The target is a helix-turn-helix transcriptional regulator from Lactobacillaceae: MSFKDDIKTLRRQSNLTQEALAQKLHVTRQTVSTWETGKNMPSLETLHALSQLFNISLEKLLFNEEIAMKKDNIVVGLLV

The starting binder is an antibody Fv: VH: QVQLVQSGGGVVQPGRSLKLSCLASGYTNDSYFMNWVKQRPGRGLEWIGRIDWKFGMIHYNQDFKDRFTISRDKSKNTLYLQMNSLRPEDTAVYYCARDEDGPLDDWGQGTLVTVSS VL: DIQMTQSPSTLSASVGDRVTITCKASENIDDQLSWYQQKPGKAPKLLIYGASNLQTGVPSRFSGSGSGTDFTLTISSLQPDDFATYYCGQEEMAPGTFGQGTKVEVK

Computed backbone of the complex, before any changes:
């Protein structure tokens, strides 16, 4: 339920269009659109790429577990 | 139902600070942005910034970034706008608004801030 | 930043008229455009999202069209309740931006 909303939020937080995200992941804009509307889930390989791109654990991305962003070692990825 | 209830406005002197509040209720998830929007009397809408509710990352309109700070307290379901060094041109109604999918689909009732000497 | 330009700034019309308001984005925003209605003393209300999708509870006389940079809001038969100011906006890309507004005055 929340994956489609989380992925859209993370993309918009990175100030990326669907097209720009698609280019970074080597997929089509339409494919990104299907993730954000809840019509499809990304492959595991693509989920890993999303995890790296947004600097968020795969667990948080898939299971809506709030990452505490361990306060000692917050990893600030390429989201800035 | 979903509601955004605003508070914290008023009349203040130039150079002073105010903190606006926006209490959210009725939401079932936290995958959305909360936005602040300014509207000067007789003028259009001006976007101030947004905070993603789940992750806490903030985007600002550069015109406001130096004096305005957005924050939230998830335990109180409350969005805040801290306004510092207020000027007469900050006199406006300030709205909070939720965006889950891009459009601003829920709006608070607005809070009037008047900055006068 | 994506600039949004509305036309006209003010429009006078009679009940029953077909009303058309345009919005032009300075860059391609695909279909990521919203239309809002604001009545005096009230918060804006979302009418149209994704350029053409009618928000729940909005009368079917409202419609939206366009993609890319050129967008249109149409009221097929103006009603007394439609006296208001209308804004286009995009919030997909930060900073969010709005058109300057179109005031529709009912004659």
């Amino acid at each position: 339920m929340s994956f489609k909303d989380d992925i859209k939020t993370l993309r918009r937080q990175s100030n990326l269009t669907q097209e720009a995200l698609a280019q970074k992941l080597h997929v089509t804009r339409q494919t990104v659109s299907t993730w954000e509307t809840g019509k499809n889930m990304p492959s595991l390989e693509t989920l890993h790429a999303l995890s790296q791109l947004f600097n968020i654990s795969l667990e948080k991305l898939l299971f809506n577990e709030e990452i505490a962003m361990k306060k000692d070692n917050i990893v600030v990825g390429l989201l800035v | 139902q979903v509601q955004l209830v605003q508070s914290g406005g008023g009349v203040v002197q130039p150079g002073r600070s105010l903190k606006l509040s926006c209490l959210a209720s009725g939401y079932t998830n936290d995958s959305y942005f909360m936005n602040w929007v300014k509207q000067r009397p007789g003028r259009g809408l001006e976007w101030i910034g947004r905070i993603d509710w789940k992750f806490g990352m903030i985007h600002y309109n550069q015109d406001f970034k130096d004096r305005f700070t957005i924050s939230r307290d998830k335990s109180k379901n409350t969005l805040y706008l801290q306004m510092n060094s207020l000027r007469p041109e900050d006199t406006a109604v300030y709205y909070c608004a939720r965006d889950e999918d891009g459009p601003l689909d829920d709006w608070g009732q607005g809070t009037l801030v008047t900055v006068s000497s | 930043d994506i600039q949004m330009t509305q036309s006209p700034s003010t429009l006078s019309a009679s009940v029953g008229d077909r009303v058309t308001i345009t919005c032009k984005a300075s860059e391609n925003i695909d279909d990521q455009l919203s239309w809002y209605q604001q009545k005096p003393g009230k918060a804006p209300k979302l009418l149209i999202y994704g350029a053409s999708n009618l928000q729940t509870g909005v009368p079917s006389r409202f419609s939206g069209s366009g993609s890319g940079t050129d967008f249109t809001l149409t009221i097929s038969s103006l009603q007394p309740d439609d006296f208001a100011t209308y804004y286009c906006g995009q919030e997909e890309m930060a900073p969010g931006t709005f058109g300057q507004g179109t005031k529709v005055e009912v004659k």

Residues are numbered sequentially along each chain, and binder positions are marked VH or VL. All complexes here are models, and all binding outcomes are predicted from them rather than measured.

The site centres on a helical stretch of the target, with acidic D5 and D6, basic K8, R11 and R12, and polar T9 and Q13. Target L10 and I56 offer a nonpolar patch alongside, and target N15 lies in an adjoining loop. In the starting complex, VH CDR2 covers target Q13 and the nonpolar patch, while the CDR3 loops of both chains meet at target R12.

The first mutant pairs VH R50Y with VL E92N and is a poorer predicted binder than the start. VH R50 hydrogen-bonds to the backbone of target R12, and VL E92 forms salt bridges with target R11 and R12. The mutant cannot be placed reliably, so its contacts are unknown. A neutral asparagine cannot supply those salt bridges, but either swap could be responsible.

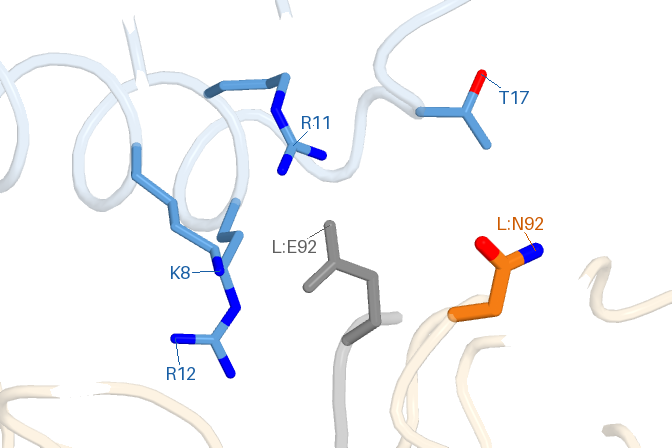
VL E92N is laid onto the earlier design's pose near target K8, R11, R12 and T17, with the old side chain gray, the new one orange and target residues blue. In every panel, a dashed line is a polar contact in that particular model; a bond that most other predictions lack is treated as absent in the text.

Combining VH S31Y with VL D30G gives a predicted loss. In the two CDR1 loops, VH S31 rests against target D5 and VL D30 grazes target R29. No dependable model of the new complex emerges. Tyrosine may crowd the helix, or glycine may loosen its loop, and the starting design stays in place.

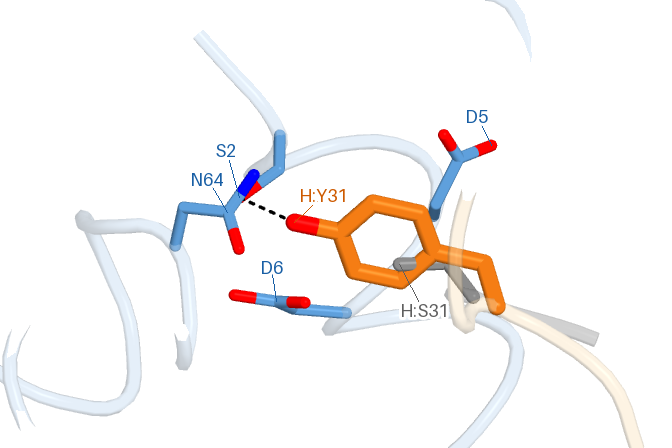
VH S31Y is shown with target S2, D5, D6 and N64.

The mutant with VH F33L and VH D52I is a better predicted binder and becomes the best design so far. VH F33 lay against target T9, R12 and Q13, whereas leucine only brushes the latter two. In CDR2, isoleucine gives up the aspartate's hydrogen bond to target Q13 but fits against target T9, L10 and Q13. VH R50 gains hydrogen bonds to target Q13, while VH M57 and H59 stop packing against it. Replacing a charge with a hydrocarbon beside target L10 plausibly helps, though the swaps cannot be credited separately.

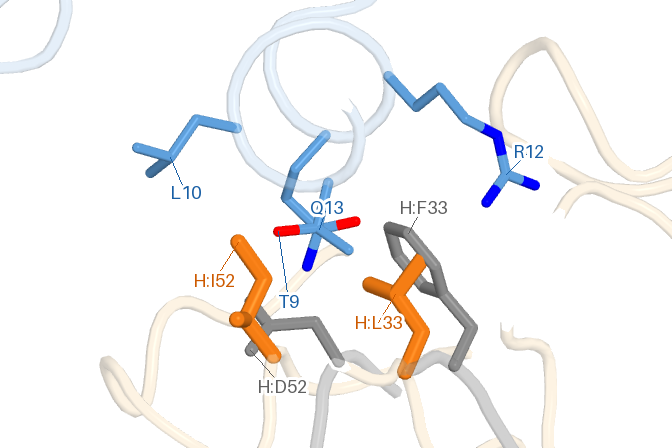
VH D52I and VH F33L are shown with target T9, L10, R12 and Q13.

Together, VH S31R, I52S and K54F bring a large predicted loss. VH S31 had a hydrogen bond to target D6, VH K54 a salt bridge to the same residue, and VH I52 its contacts along the helix. The mutant's placement is uncertain, but phenylalanine cannot pair with an acid, and serine offers much less nonpolar surface than isoleucine.

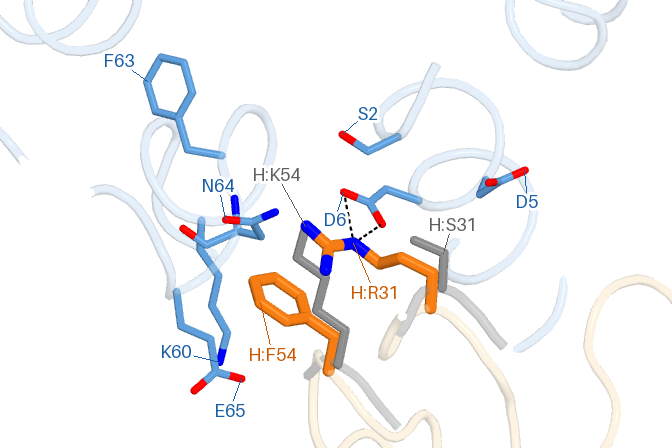
VH K54F and VH S31R are shown with target S2, D5, D6, K60, F63, N64 and E65.

With VH S31Y and VH E100K, the design is far inferior by the score. The serine that contacts target D5 and D6 is again replaced, while VH E100 in CDR3 has no stable contact to lose. The new interface is unresolved. Bulk at VH 31 is one possible cause, and reversing a charge in a loop that faces basic target residues is another.

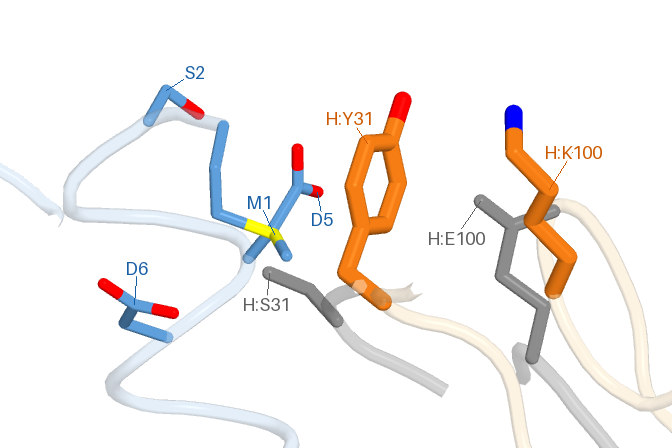
VH S31Y and VH E100K are shown with target M1, S2, D5 and D6.

A mutant carrying VH L33F, VH M57G and VL E91L is a much poorer predicted binder. Beforehand, VH L33 makes only glancing contact, VH M57 lies against target L10 and I56, and the backbone of VL E91 bonds to target R12. Glycine removes a side chain and adds flexibility, but without a trustworthy pose the loss cannot be assigned to any one swap.

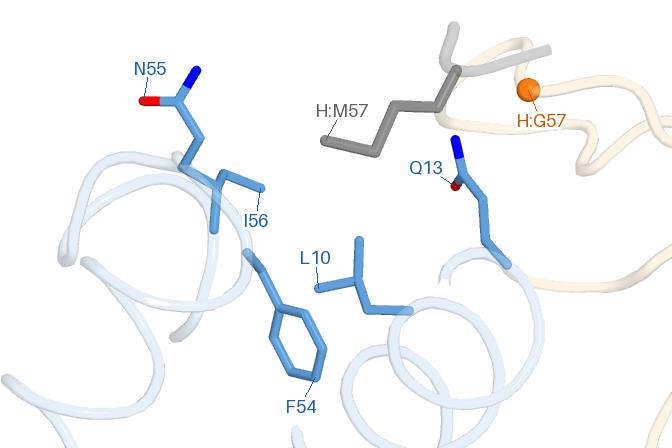
VH M57G is shown with target L10, Q13, F54, N55 and I56.

On its own, VH M57Q yields a predicted gain and is carried forward. Glutamine keeps this position's backbone hydrogen bond to target Q13. It trades methionine's packing against target L10 and I56 for a hydrogen bond to the backbone of target F54. This suggests that the rim of the nonpolar patch suits a side chain of similar length with a polar tip.

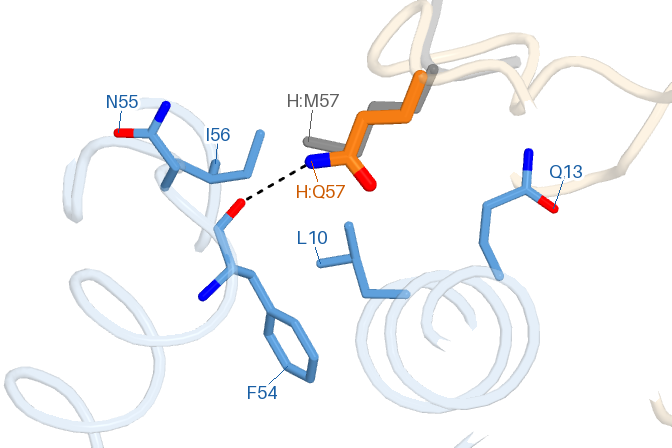
VH M57Q is shown with target L10, Q13, F54, N55 and I56.

The single swap VL E91I produces a large predicted loss. The glutamate, in CDR3, bonds to target R12 through its backbone, and the mutant has no reliable bound arrangement. Since isoleucine has the same backbone, that contact alone does not explain the result. A nonpolar side chain may disturb the loop or remove useful negative charge, which would also fit the earlier mutant containing VL E91L.

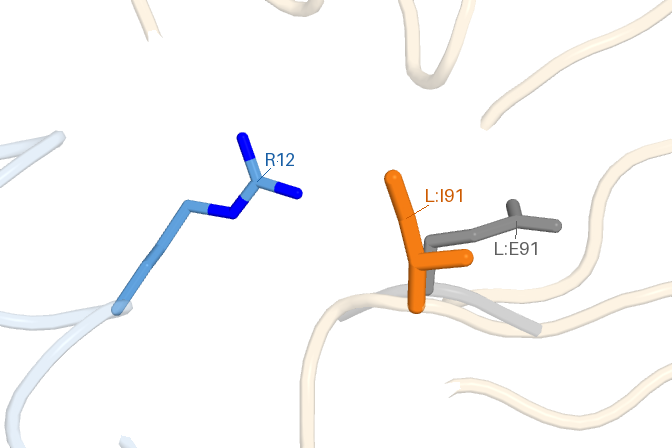
VL E91I is shown with target R12.

The combination of VH H59S, VH E100Q and VL D30E is superior by the score, and all three swaps are kept. Histidine at VH 59 bonded to the backbone of target Q13, while serine bonds to its side chain. VH Q100 now lightly touches target D5 and R12, and VL E30 has no settled contact in this model. VH L33 also comes to rest on target T9. The serine's bond is a plausible contributor, but it is not tested alone here.

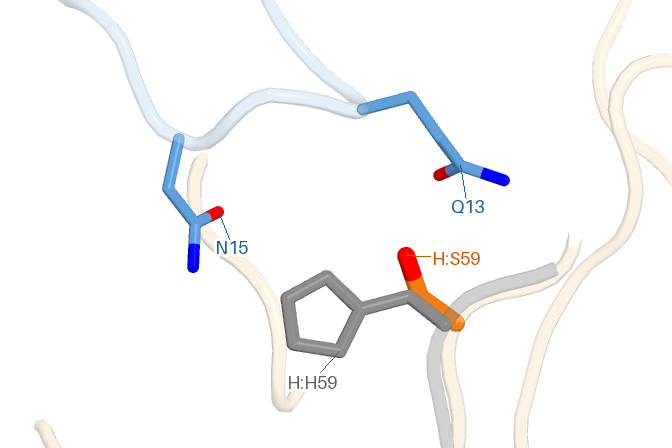
VH H59S is shown with target Q13 and N15.

Making VH S31N and VH I58L gives a poorer predicted binder. Asparagine stays against target D5 and forms hydrogen bonds to target D5 and T9, but lacks serine's bond to target D6. Either residue at VH 58 only skims target Q13, yet neighbouring VH S59 loses its bond to that glutamine. New hydrogen bonds, it seems, need not make up for those they displace.

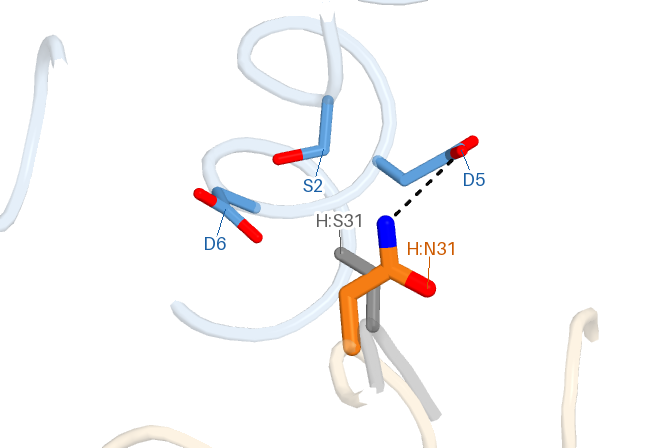
VH S31N is shown with target S2, D5 and D6.

The pair VH N29S and VH P103S brings a predicted gain, making this mutant the best design so far. These positions, in CDR1 and CDR3, have no persistent contact with the target before or after, so the contacts do not explain the gain. An effect on loop shape is possible.

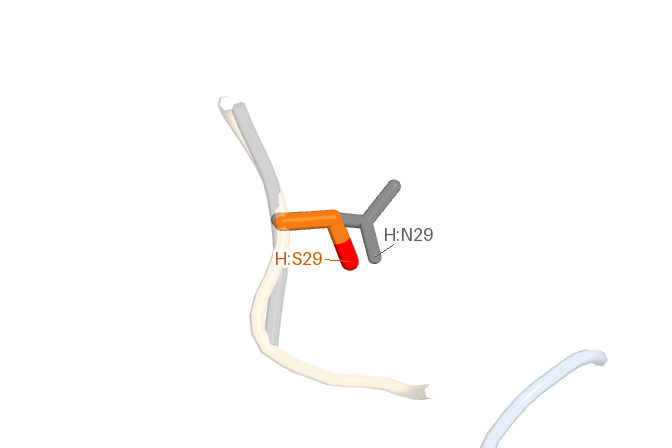
VH N29S is shown, with no target residue close enough to be drawn.

VH S59Q is inferior by the score. Glutamine lies against target Q13 and bonds to its backbone, much as the starting histidine did, but serine's bond to the side chain is gone. A short hydroxyl group appears better placed here than either larger residue.

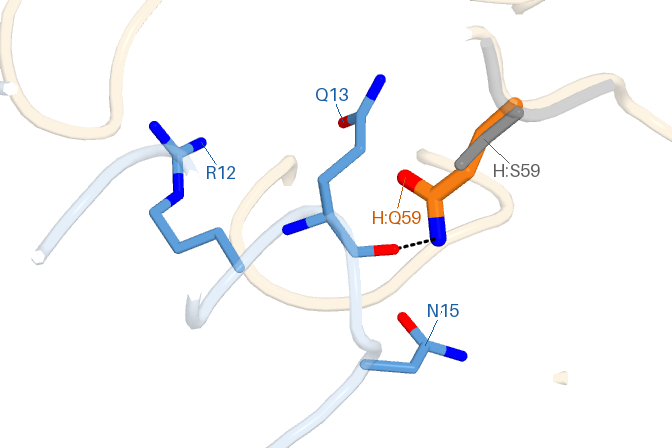
VH S59Q is shown with target R12, Q13 and N15.

The VH I52Y mutant is a much poorer predicted binder. Tyrosine still meets target T9 and L10 and adds a hydrogen bond to target D6, but it loses isoleucine's contact with target Q13. VH F55 also parts from target D6, and VH S59 no longer bonds to target Q13. The ring is probably too large to fit without shifting the rest of CDR2.

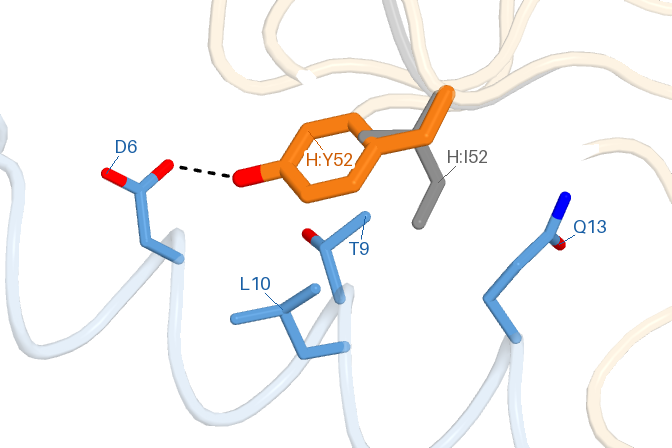
VH I52Y is shown with target D6, T9, L10 and Q13.

Introducing VH S31R, L33M and F55W results in a large predicted loss. Arginine reaches target S2 and forms a salt bridge with target D6, and methionine adds contact with target R12. Tryptophan stays against target L10, I56 and K60 but loses phenylalanine's contact with target D6. These mostly favorable-looking contacts do not account for the size of the loss, although three larger side chains may strain the fit.

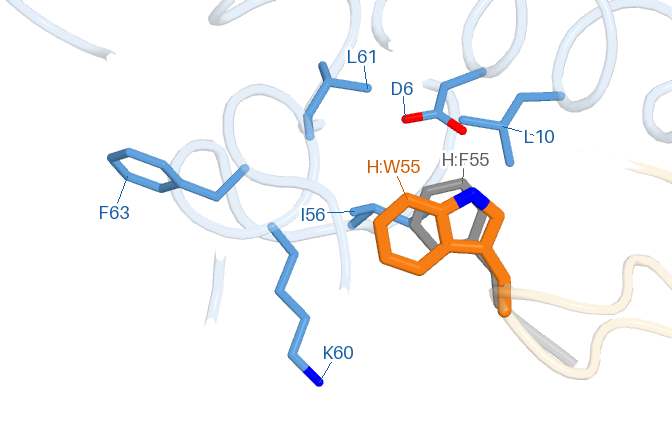
VH F55W is shown with target D6, L10, I56, K60, L61 and F63.

VL E30M is about level by the score and is not adopted. In the best design so far, VL E30 forms a salt bridge with target R29, a contact absent when it was first introduced. Methionine has no lasting contact with the target, which suggests that this peripheral charge pair contributes little.

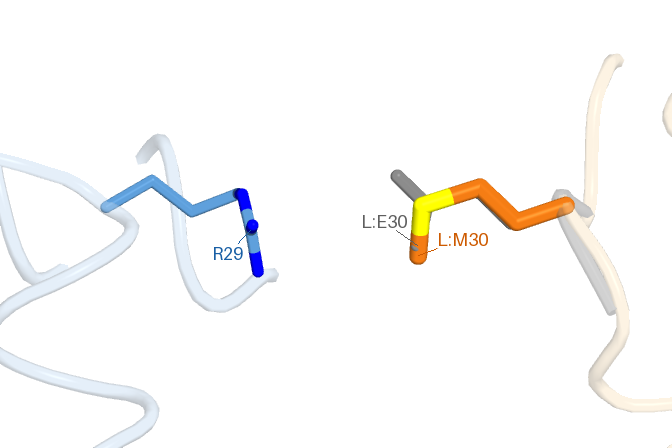
VL E30M is shown with target R29.

With VH R50T, the mutant is far inferior by the score. The arginine hydrogen-bonds to target Q13 and to the backbone of target R12, despite lying near the positive charge of the latter. Threonine retains only a backbone hydrogen bond and packing with target Q13. VH S59 also loses its bond to target Q13, and VH F55 its contact with target K60. Arginine's reach and bonding apparently outweigh the charge repulsion.

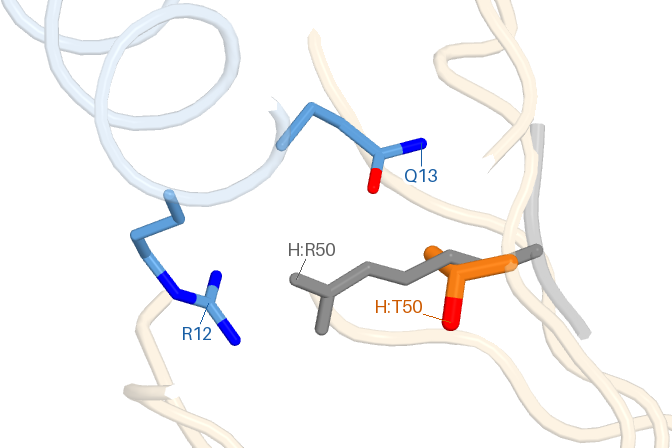
VH R50T is shown with target R12 and Q13.

The swap VH D99L causes a large predicted loss. Aspartate in CDR3 forms a salt bridge with target R12, which leucine hardly reaches. VH L33 gains contact with that arginine, but VL E91 loses its backbone bond to it, and VL E30 separates from target R29. The aspartate likely both offsets the charge of target R12 and holds it in position for other partners.

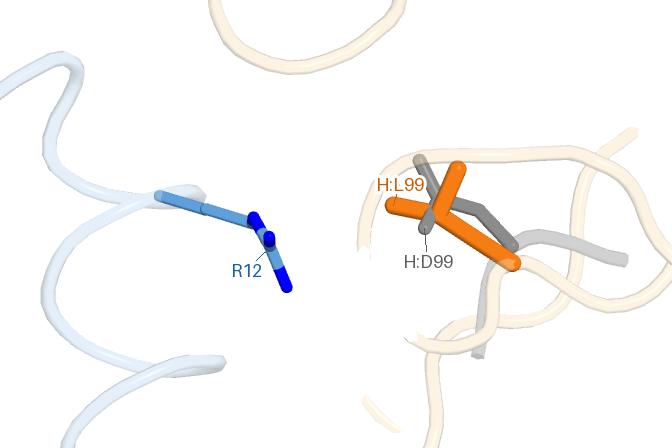
VH D99L is shown with target R12.

The best design overall carries VH N29S, F33L, D52I, M57Q, H59S, E100Q and P103S, together with VL D30E, and is a far better predicted binder than the start. Its interface is modelled with confidence.

Its sequence is: VH: QVQLVQSGGGVVQPGRSLKLSCLASGYTSDSYLMNWVKQRPGRGLEWIGRIIWKFGQISYNQDFKDRFTISRDKSKNTLYLQMNSLRPEDTAVYYCARDQDGSLDDWGQGTLVTVSS VL: DIQMTQSPSTLSASVGDRVTITCKASENIEDQLSWYQQKPGKAPKLLIYGASNLQTGVPSRFSGSGSGTDFTLTISSLQPDDFATYYCGQEEMAPGTFGQGTKVEVK

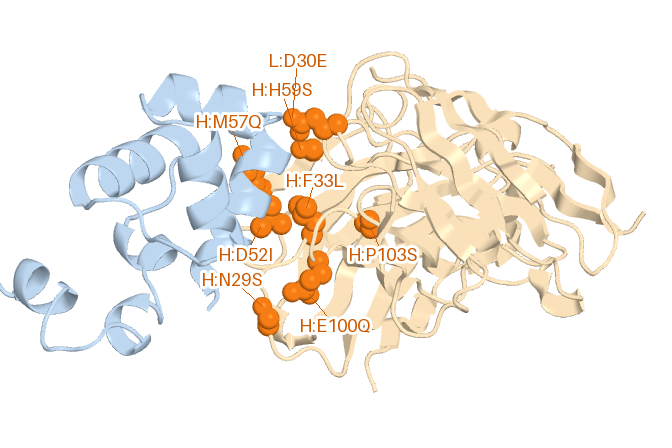
The whole final complex is shown with the target pale blue, the binder pale orange and the side chains that differ from the start as orange spheres.

Against this target, the predictions favor a binder organized around target R12 and Q13. For target R12, that means an acid at VH 99 and glutamate retained at VL 91. VL E92 also bridges target R11 and R12, though it is never changed alone. For target Q13, they favor a hydrogen-bond network made of a long arginine at VH 50, a small serine at VH 59 and the backbone of VH 57, where glutamine also reaches the backbone of target F54.

Beside this polar core, the favored design uses medium-sized aliphatic residues at VH 33 and 52 against target T9, and phenylalanine at VH 55 over target L10 and I56. Serine at VH 31 and lysine at VH 54 meet target D6, while VH D101 pairs with target K8. Evidence for VH 31, 33, 54 and 55 comes only from combined swaps, and VH 101 is untested. The salt bridge at VL 30 looks dispensable.

The predictions argue against nonpolar replacements at VH 99 or VL 91, a short residue at VH 50, a bulky ring at VH 52 and a longer side chain at VH 59. Every mutant that enlarges VH 31 also fares worse, always in company with other swaps. Added contacts are not favored when they come at the expense of the bonds to target R12 and Q13.